The target is beta-1,4-N-acetylgalactosaminyltransferase from Helicobacter macacae: MESILPAIQRGIIAYNDCTDGSEEIILDFCAKYPTFIPAKYPHHIEIHNPQREENKLHNYYNFALSHIPKKQWLIKIDCDHIYDAKKLYKAFYLPKSRFDSVIKPRFDILIRERRVYIRKLKHGLIQDDFLFRGVDDWLIYNNGLDFVVWHPNENSKHLFFETLTCRNRRRNICTELNNYHFPFVKNSRAGFGDDWIKGAFLLDEICQSPLVGTRIDPKLLNKDKILAIYDSFDWSKANYKKP

The starting design is a 94-residue minibinder: GIFYYVGMDKKKMKKLVKKIKKLIEEFDDFSEKEEKKLKKKVKKEVRKIITKKEIENLKEILKDDGKKKSDEEAIDSFVSILINFGEDGPWVII

Folding the sequences together gives this model.
């Protein structure tokens, strides 16, 4: 959270009904930085076969969205992304009109036995097999926005994810890489996600990509820096289920 | 504010933002024509107070593939971000 502060000065920190200590951390942060407003969604979220509308992920995101004034810009930042604050700030200069949206690309990092792996991607808007450029991590003007249900494919109609619709968007602008994404941070501690290493790139292989020097600042690909960021996550609280 | 990396004096920035807020309030909508008028007015106010050092800081922030932007491009980009984000920046959803 504090890694983004020079670039991000205000927002909504939404959270749901959880018992893992996340609420205390969020409330402490918002007390320290009162321009960040905690917003408790008083329902749990069910990705698999949700029983009620309030259990659907898109309604949780629409709840968060409802706290944002119209005619203001929004930026979506998930907790499993660690941003370079200066590069994130640079993205604010990309929109030229309220009809532009900014896409923040990502790569998926898995750490195993102190080795850095980058997930090989097969589907979506991808560059060089590992850089995702899809419309998922955006900076966008709050006008005509609505989150809706998204099913990844025909065989996933039991999975209720979210996607954002925008009636007024005219173009998307993709930034250079500006964040580290750790999709399995909690799962890695629990031993989940081992199959993702199959076919993954080693960091040294990524350093050979033609994207380095254009879409990817080579300074982002430092193994010791990536491991230090990975070590900074609070792993001690990730797996506690009992209040 | 979000202009930490520009290095503008806080008192100076607050005066600039206050003037810009007044200019924004004079426009009922943000049609493309009205946005161009607003940008011209904001640019005039920025030119009155922006220093060479601040322009150079902006050029460094905006540097793309090792190439710096011109003074004019840096000023235009700063004007756009002032109109779009003010000093508080976008609202984050986490």

At the site, binder residues Trp91 to Ile94 form a strand that pairs with the target strands around Ile12 and Ile75. The binder's third and fourth helices cover a neighboring aromatic patch of target Trp73, Tyr89, Phe92 and Tyr93, edged by lysines and arginines. All structures and binding effects here are computed rather than measured, and may be mistaken.

## Variant 1

Problem: What follows from the binder swaps Tyr4→Phe, in the N-terminal loop, and Ile61→Phe, in helix 3?

Solution: Predicted binding is about the same, so the starting design stays. Binder residue 4 loses its contact with target Pro6. The ring at 61 spreads beyond target Tyr89 to Lys86, Lys90 and Tyr93, so a gain and a loss may be cancelling.

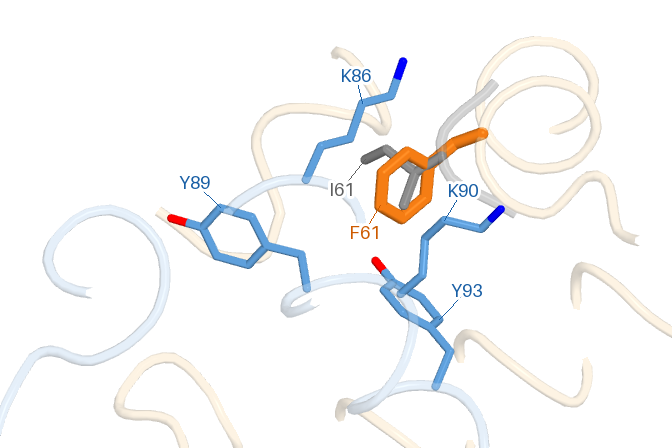
Ile61→Phe beside target Lys86, Tyr89, Lys90 and Tyr93, with the old side chain gray, the new one orange and target residues blue. The close-ups each come from a single predicted structure, whose polar contacts are dashed; the text counts only contacts that most of the models share.

## Variant 2

Problem: How does the binder fare with Phe30→Gln in a loop and Phe78→Arg in helix 4?

Solution: It is a poorer predicted binder. Gln30 leaves target Arg98 and hydrogen-bonds to target Asn143 and Asn168, while Arg78 loses a glancing contact with target Tyr93. The new polar bonds may not repay the removal of two hydrophobic rings.

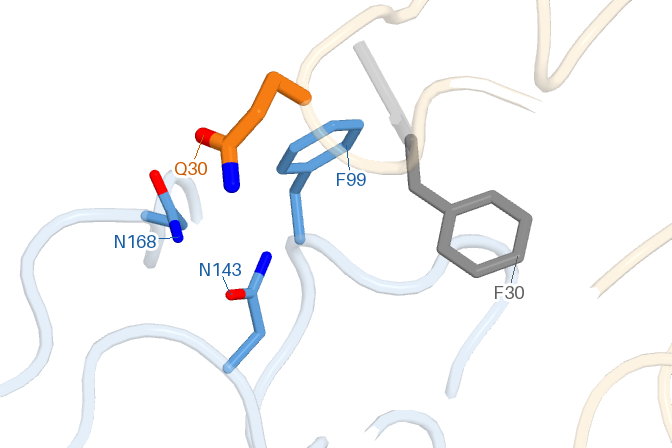
Phe30→Gln with target Phe99, Asn143 and Asn168, the old binder overlaid on the new pose.

## Variant 3

Problem: What do the binder loop swaps Phe3→Met and Asp64→Pro do?

Solution: They are expected to reduce affinity. Met3 gives up light contact with target Tyr89 and Tyr93. Pro64 still grazes target Lys90, but neighboring binder Lys63 loses its backbone hydrogen bond to that residue, perhaps because proline restricts the loop's shape.

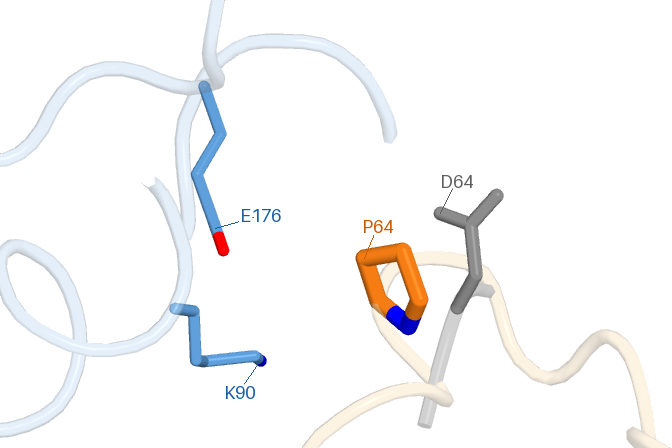
Asp64→Pro near target Lys90 and Glu176.

## Variant 4

Problem: What happens when the binder takes Phe30→Leu together with Leu62→Gln in helix 3?

Solution: The pair is predicted to weaken binding. Leu30 keeps the backbone hydrogen bond to target Arg98 but no longer lies against it. Gln62 still meets target Tyr93, though a polar amide probably suits that ring less well than leucine does.

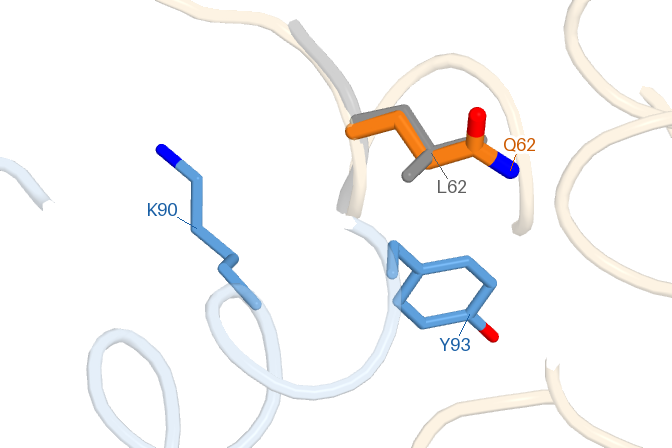
Leu62→Gln beside target Lys90 and Tyr93.

## Variant 5

Problem: How does the binder respond to Leu62→Thr and, just before its strand, Gly89→Ala?

Solution: It becomes a far poorer predicted binder. Thr62 still touches target Tyr93, and Ala89 keeps the backbone bond to target Arg10, so these contacts explain little. Elsewhere, binder Ile2 and Ile81 come away from target Tyr89. Poorer hydrophobic cover at 62, or a turn that needs glycine's flexibility, could be responsible.

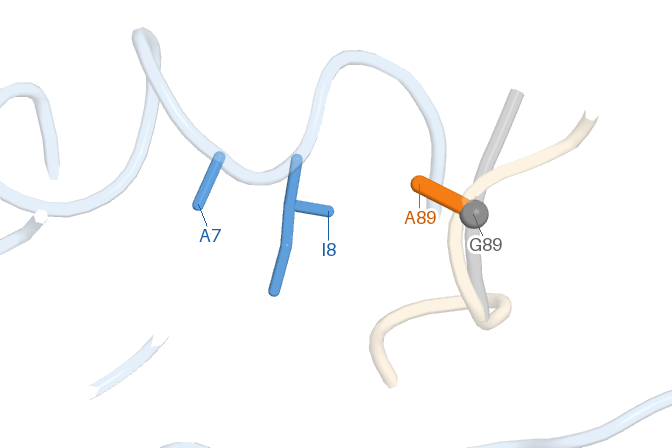
Gly89→Ala near target Ala7 and Ile8.

## Variant 6

Problem: What is the effect of Phe3→Tyr and Tyr4→Phe in the binder's N-terminal loop?

Solution: The swaps are expected to enhance affinity, and this becomes the best design so far. Tyr3 only brushes target Tyr89, and Phe4 lets go of target Pro6, while binder Asn84 gains a backbone hydrogen bond to target Trp73. The local contacts do not explain the improvement.

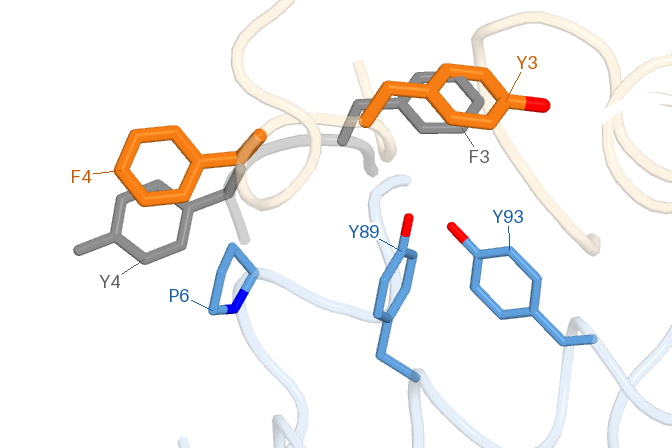
Phe3→Tyr and Tyr4→Phe with target Pro6, Tyr89 and Tyr93.

## Variant 7

Problem: On this updated binder, what comes of Asn84→Ser in helix 4 and Trp91→Met in the strand?

Solution: Binding is predicted to weaken. Ser84 still touches target Trp73 but lacks asparagine's hydrogen bonds to it and to target Pro95. Met91 preserves the strand pairing but loses target Gln72. Either smaller side chain may fall short of its partners.

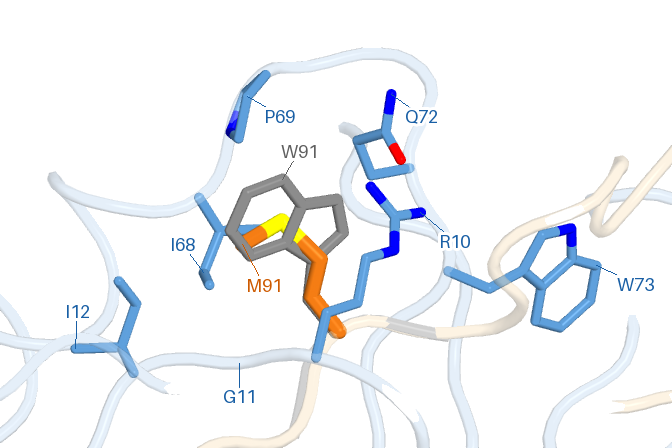
Trp91→Met among target Arg10, Gly11, Ile12, Ile68, Pro69, Gln72 and Trp73.

## Variant 8

Problem: How do Phe30→Trp and, in binder helix 2, Lys39→Tyr affect the design?

Solution: They are expected to reduce affinity sharply. Trp30 stays against target Arg98 and adds a backbone hydrogen bond to it, while Tyr39 loses lysine's bond to the backbone of target Lys96. That seems little for so large a drop, and the bulky rings may simply be hard to accommodate.

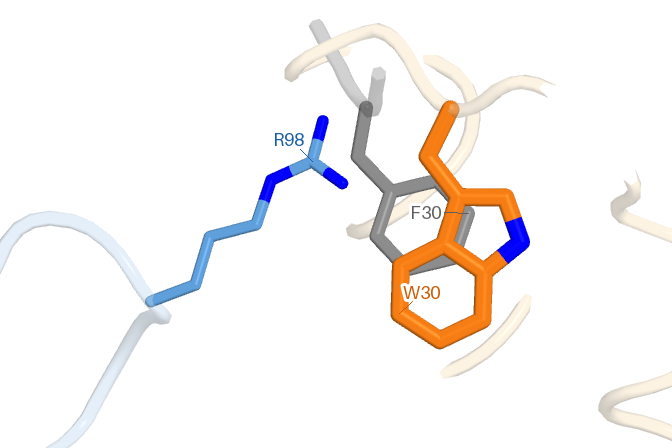
Phe30→Trp beside target Arg98.

## Variant 9

Problem: What if the binder carries Asp28→Asn in a loop and Phe85→Leu in helix 4?

Solution: The result is a much poorer predicted binder. Asn28 loses only a faint contact with target Lys71. Leu85 retains target Trp73 and Phe92 but no longer reaches Leu139, suggesting that this hydrophobic pocket needs a full ring.

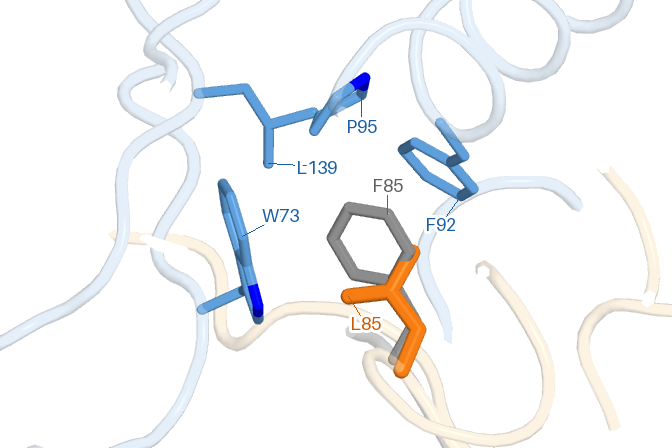
Phe85→Leu with target Trp73, Phe92, Pro95 and Leu139.

## Variant 10

Problem: What do Ile61→Phe and Ile81→Phe, in binder helices 3 and 4, do together?

Solution: They are predicted to strengthen binding, and both join the best design so far. Phe61 adds target Lys86 and Lys90 to its contacts with Tyr89 and Tyr93. Phe81 meets target Tyr89, Phe92 and Tyr93 as isoleucine does, perhaps filling the patch more fully. Binder Asp64 also gains a salt bridge to target Arg215. Phe61 appears in variant 1 without a net gain, so its surroundings may matter.

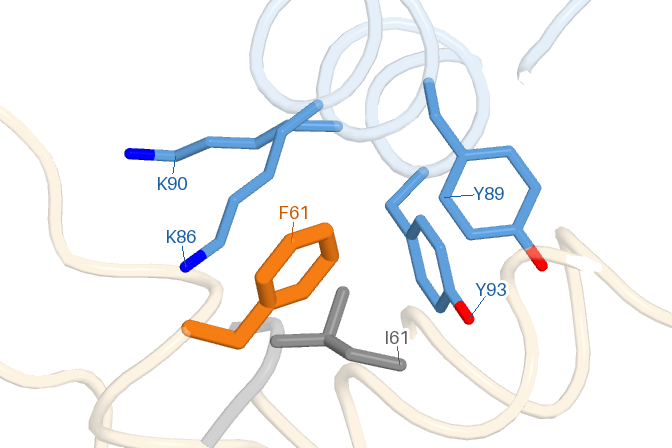
Ile61→Phe against target Lys86, Tyr89, Lys90 and Tyr93.

## Variant 11

Problem: Where do Lys39→Asp and Phe85→Tyr leave the binder?

Solution: Expected affinity is essentially unchanged, and neither swap is kept. Asp39 loses the bond to target Lys96. Tyr85 stays on target Trp73 and Phe92, trading Leu139 for a hydrogen bond to the Phe92 backbone. New salt bridges from binder Asp29 to target Lys71 and Arg98 may help offset the losses.

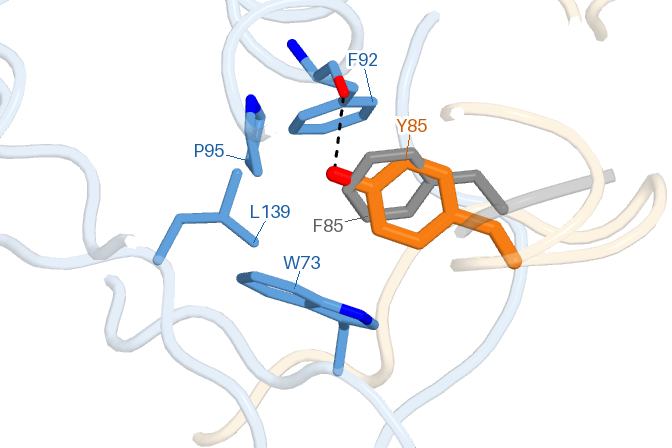
Phe85→Tyr with target Trp73, Phe92, Pro95 and Leu139.

## Variant 12

Problem: What results from Asp65→Tyr, in the loop after binder helix 3, and Phe81→Leu?

Solution: This combination is expected to reduce affinity. Tyr65 rests on target Gly213 and Thr214 but cannot form aspartate's salt bridge to target Arg215, and binder Asp64 loses its bridge too. Leu81 no longer reaches target Tyr89. Lost charge pairing and thinner packing could each contribute.

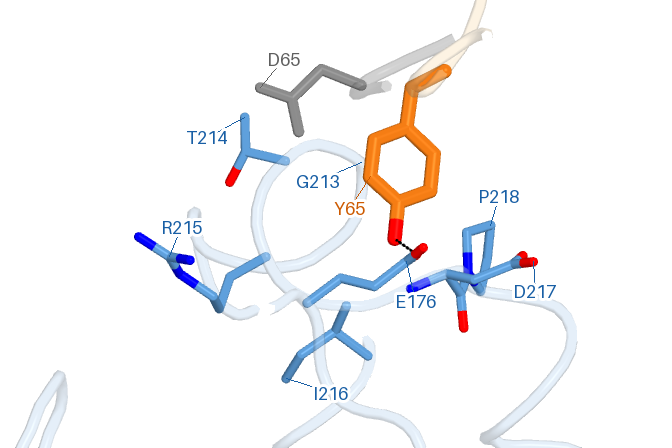
Asp65→Tyr near target Gly213, Thr214 and Arg215, the old binder overlaid on the new pose.

## Variant 13

Problem: How do Glu34→Asp in binder helix 2 and Phe78→Tyr in helix 4 play out?

Solution: They give a better predicted binder, now the best design so far. Residue 34 has no lasting target contact in either form, and residue 78 keeps target Tyr93, so the cause is unclear. The gain may be indirect: binder Phe4 settles onto target Pro6, Ala85 and Lys86 as binder Tyr5 withdraws from target Lys86 and Tyr89.

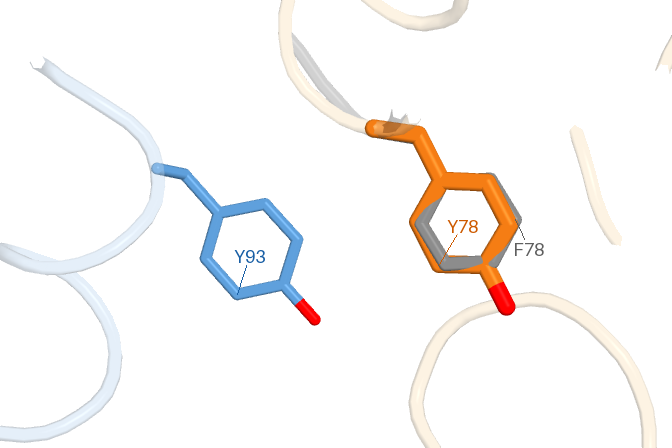
Phe78→Tyr beside target Tyr93.

## Variant 14

Problem: What happens with the binder loop swap Ser31→Val plus Leu62→Asp?

Solution: Binding is predicted to weaken greatly. Val31 loses a backbone hydrogen bond to target Arg98. Asp62 remains against target Tyr93, where burying a charge is probably costly. Binder Phe4 also leaves target Pro6, Ala85 and Lys86, and binder Lys69 comes near the like-charged target Lys96.

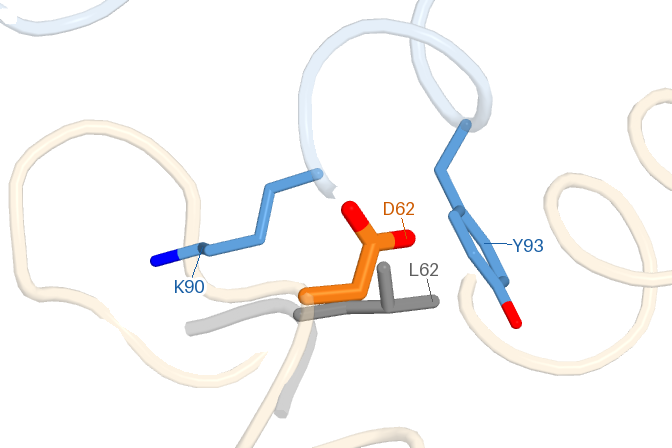
Leu62→Asp beside target Lys90 and Tyr93.

## Variant 15

Problem: What is the effect of Phe81→Ala with Asp88→Glu, in the loop before the binder's strand?

Solution: The variant is a poorer predicted binder. Ala81 keeps target Tyr93 but loses Tyr89 and Phe92, and binder Phe4 slips off target Pro6, Ala85 and Lys86. Glu88 gains a salt bridge to target Arg10, apparently too little to replace the lost packing.

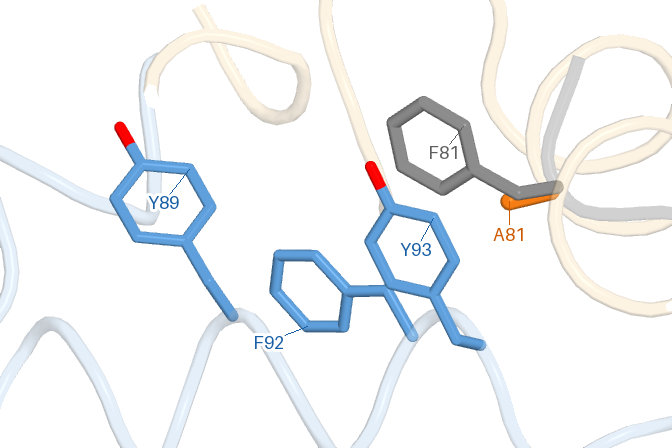
Phe81→Ala with target Tyr89, Phe92 and Tyr93.

## The overall best design

Variant 13 is the best overall and a far better predicted binder than the start. It carries Phe3→Tyr, Tyr4→Phe, Glu34→Asp, Ile61→Phe, Phe78→Tyr and Ile81→Phe, and its interface is modelled with confidence.

Its sequence is: GIYFYVGMDKKKMKKLVKKIKKLIEEFDDFSEKDEKKLKKKVKKEVRKIITKKEIENLKEFLKDDGKKKSDEEAIDSYVSFLINFGEDGPWVII

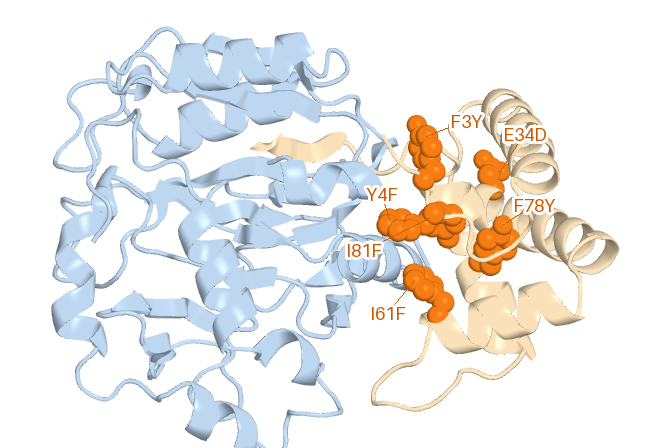
The final complex, with the target pale blue, the binder pale orange and side chains that differ from the start as orange spheres.

## What this target wants

The predictions favor a binder whose Pro90 and Trp91 to Ile94 strand supply hydrophobic side chains, with the strand's backbone paired to target strands on both sides. Over the target's aromatic patch, they favor phenylalanine at binder positions 61 and 81, tyrosine at 78, leucine at 62, and phenylalanine or tyrosine at 85. Binder Phe4 extends this cover toward target Pro6.

Around the rim, the favored design uses polar groups: binder Asn84 bonds to target Trp73, and binder Asp29, Glu32, Glu35, Asp64 and Asp65 pair with the target's basic residues.

Because the swaps come in pairs, single positions are judged only by inference. Still, the predictions argue against polar or charged residues at binder position 62, small or aliphatic replacements for the rings at 81 and 85, and giving up binder Phe30, Asp64, Asp65, Gly89 or Trp91.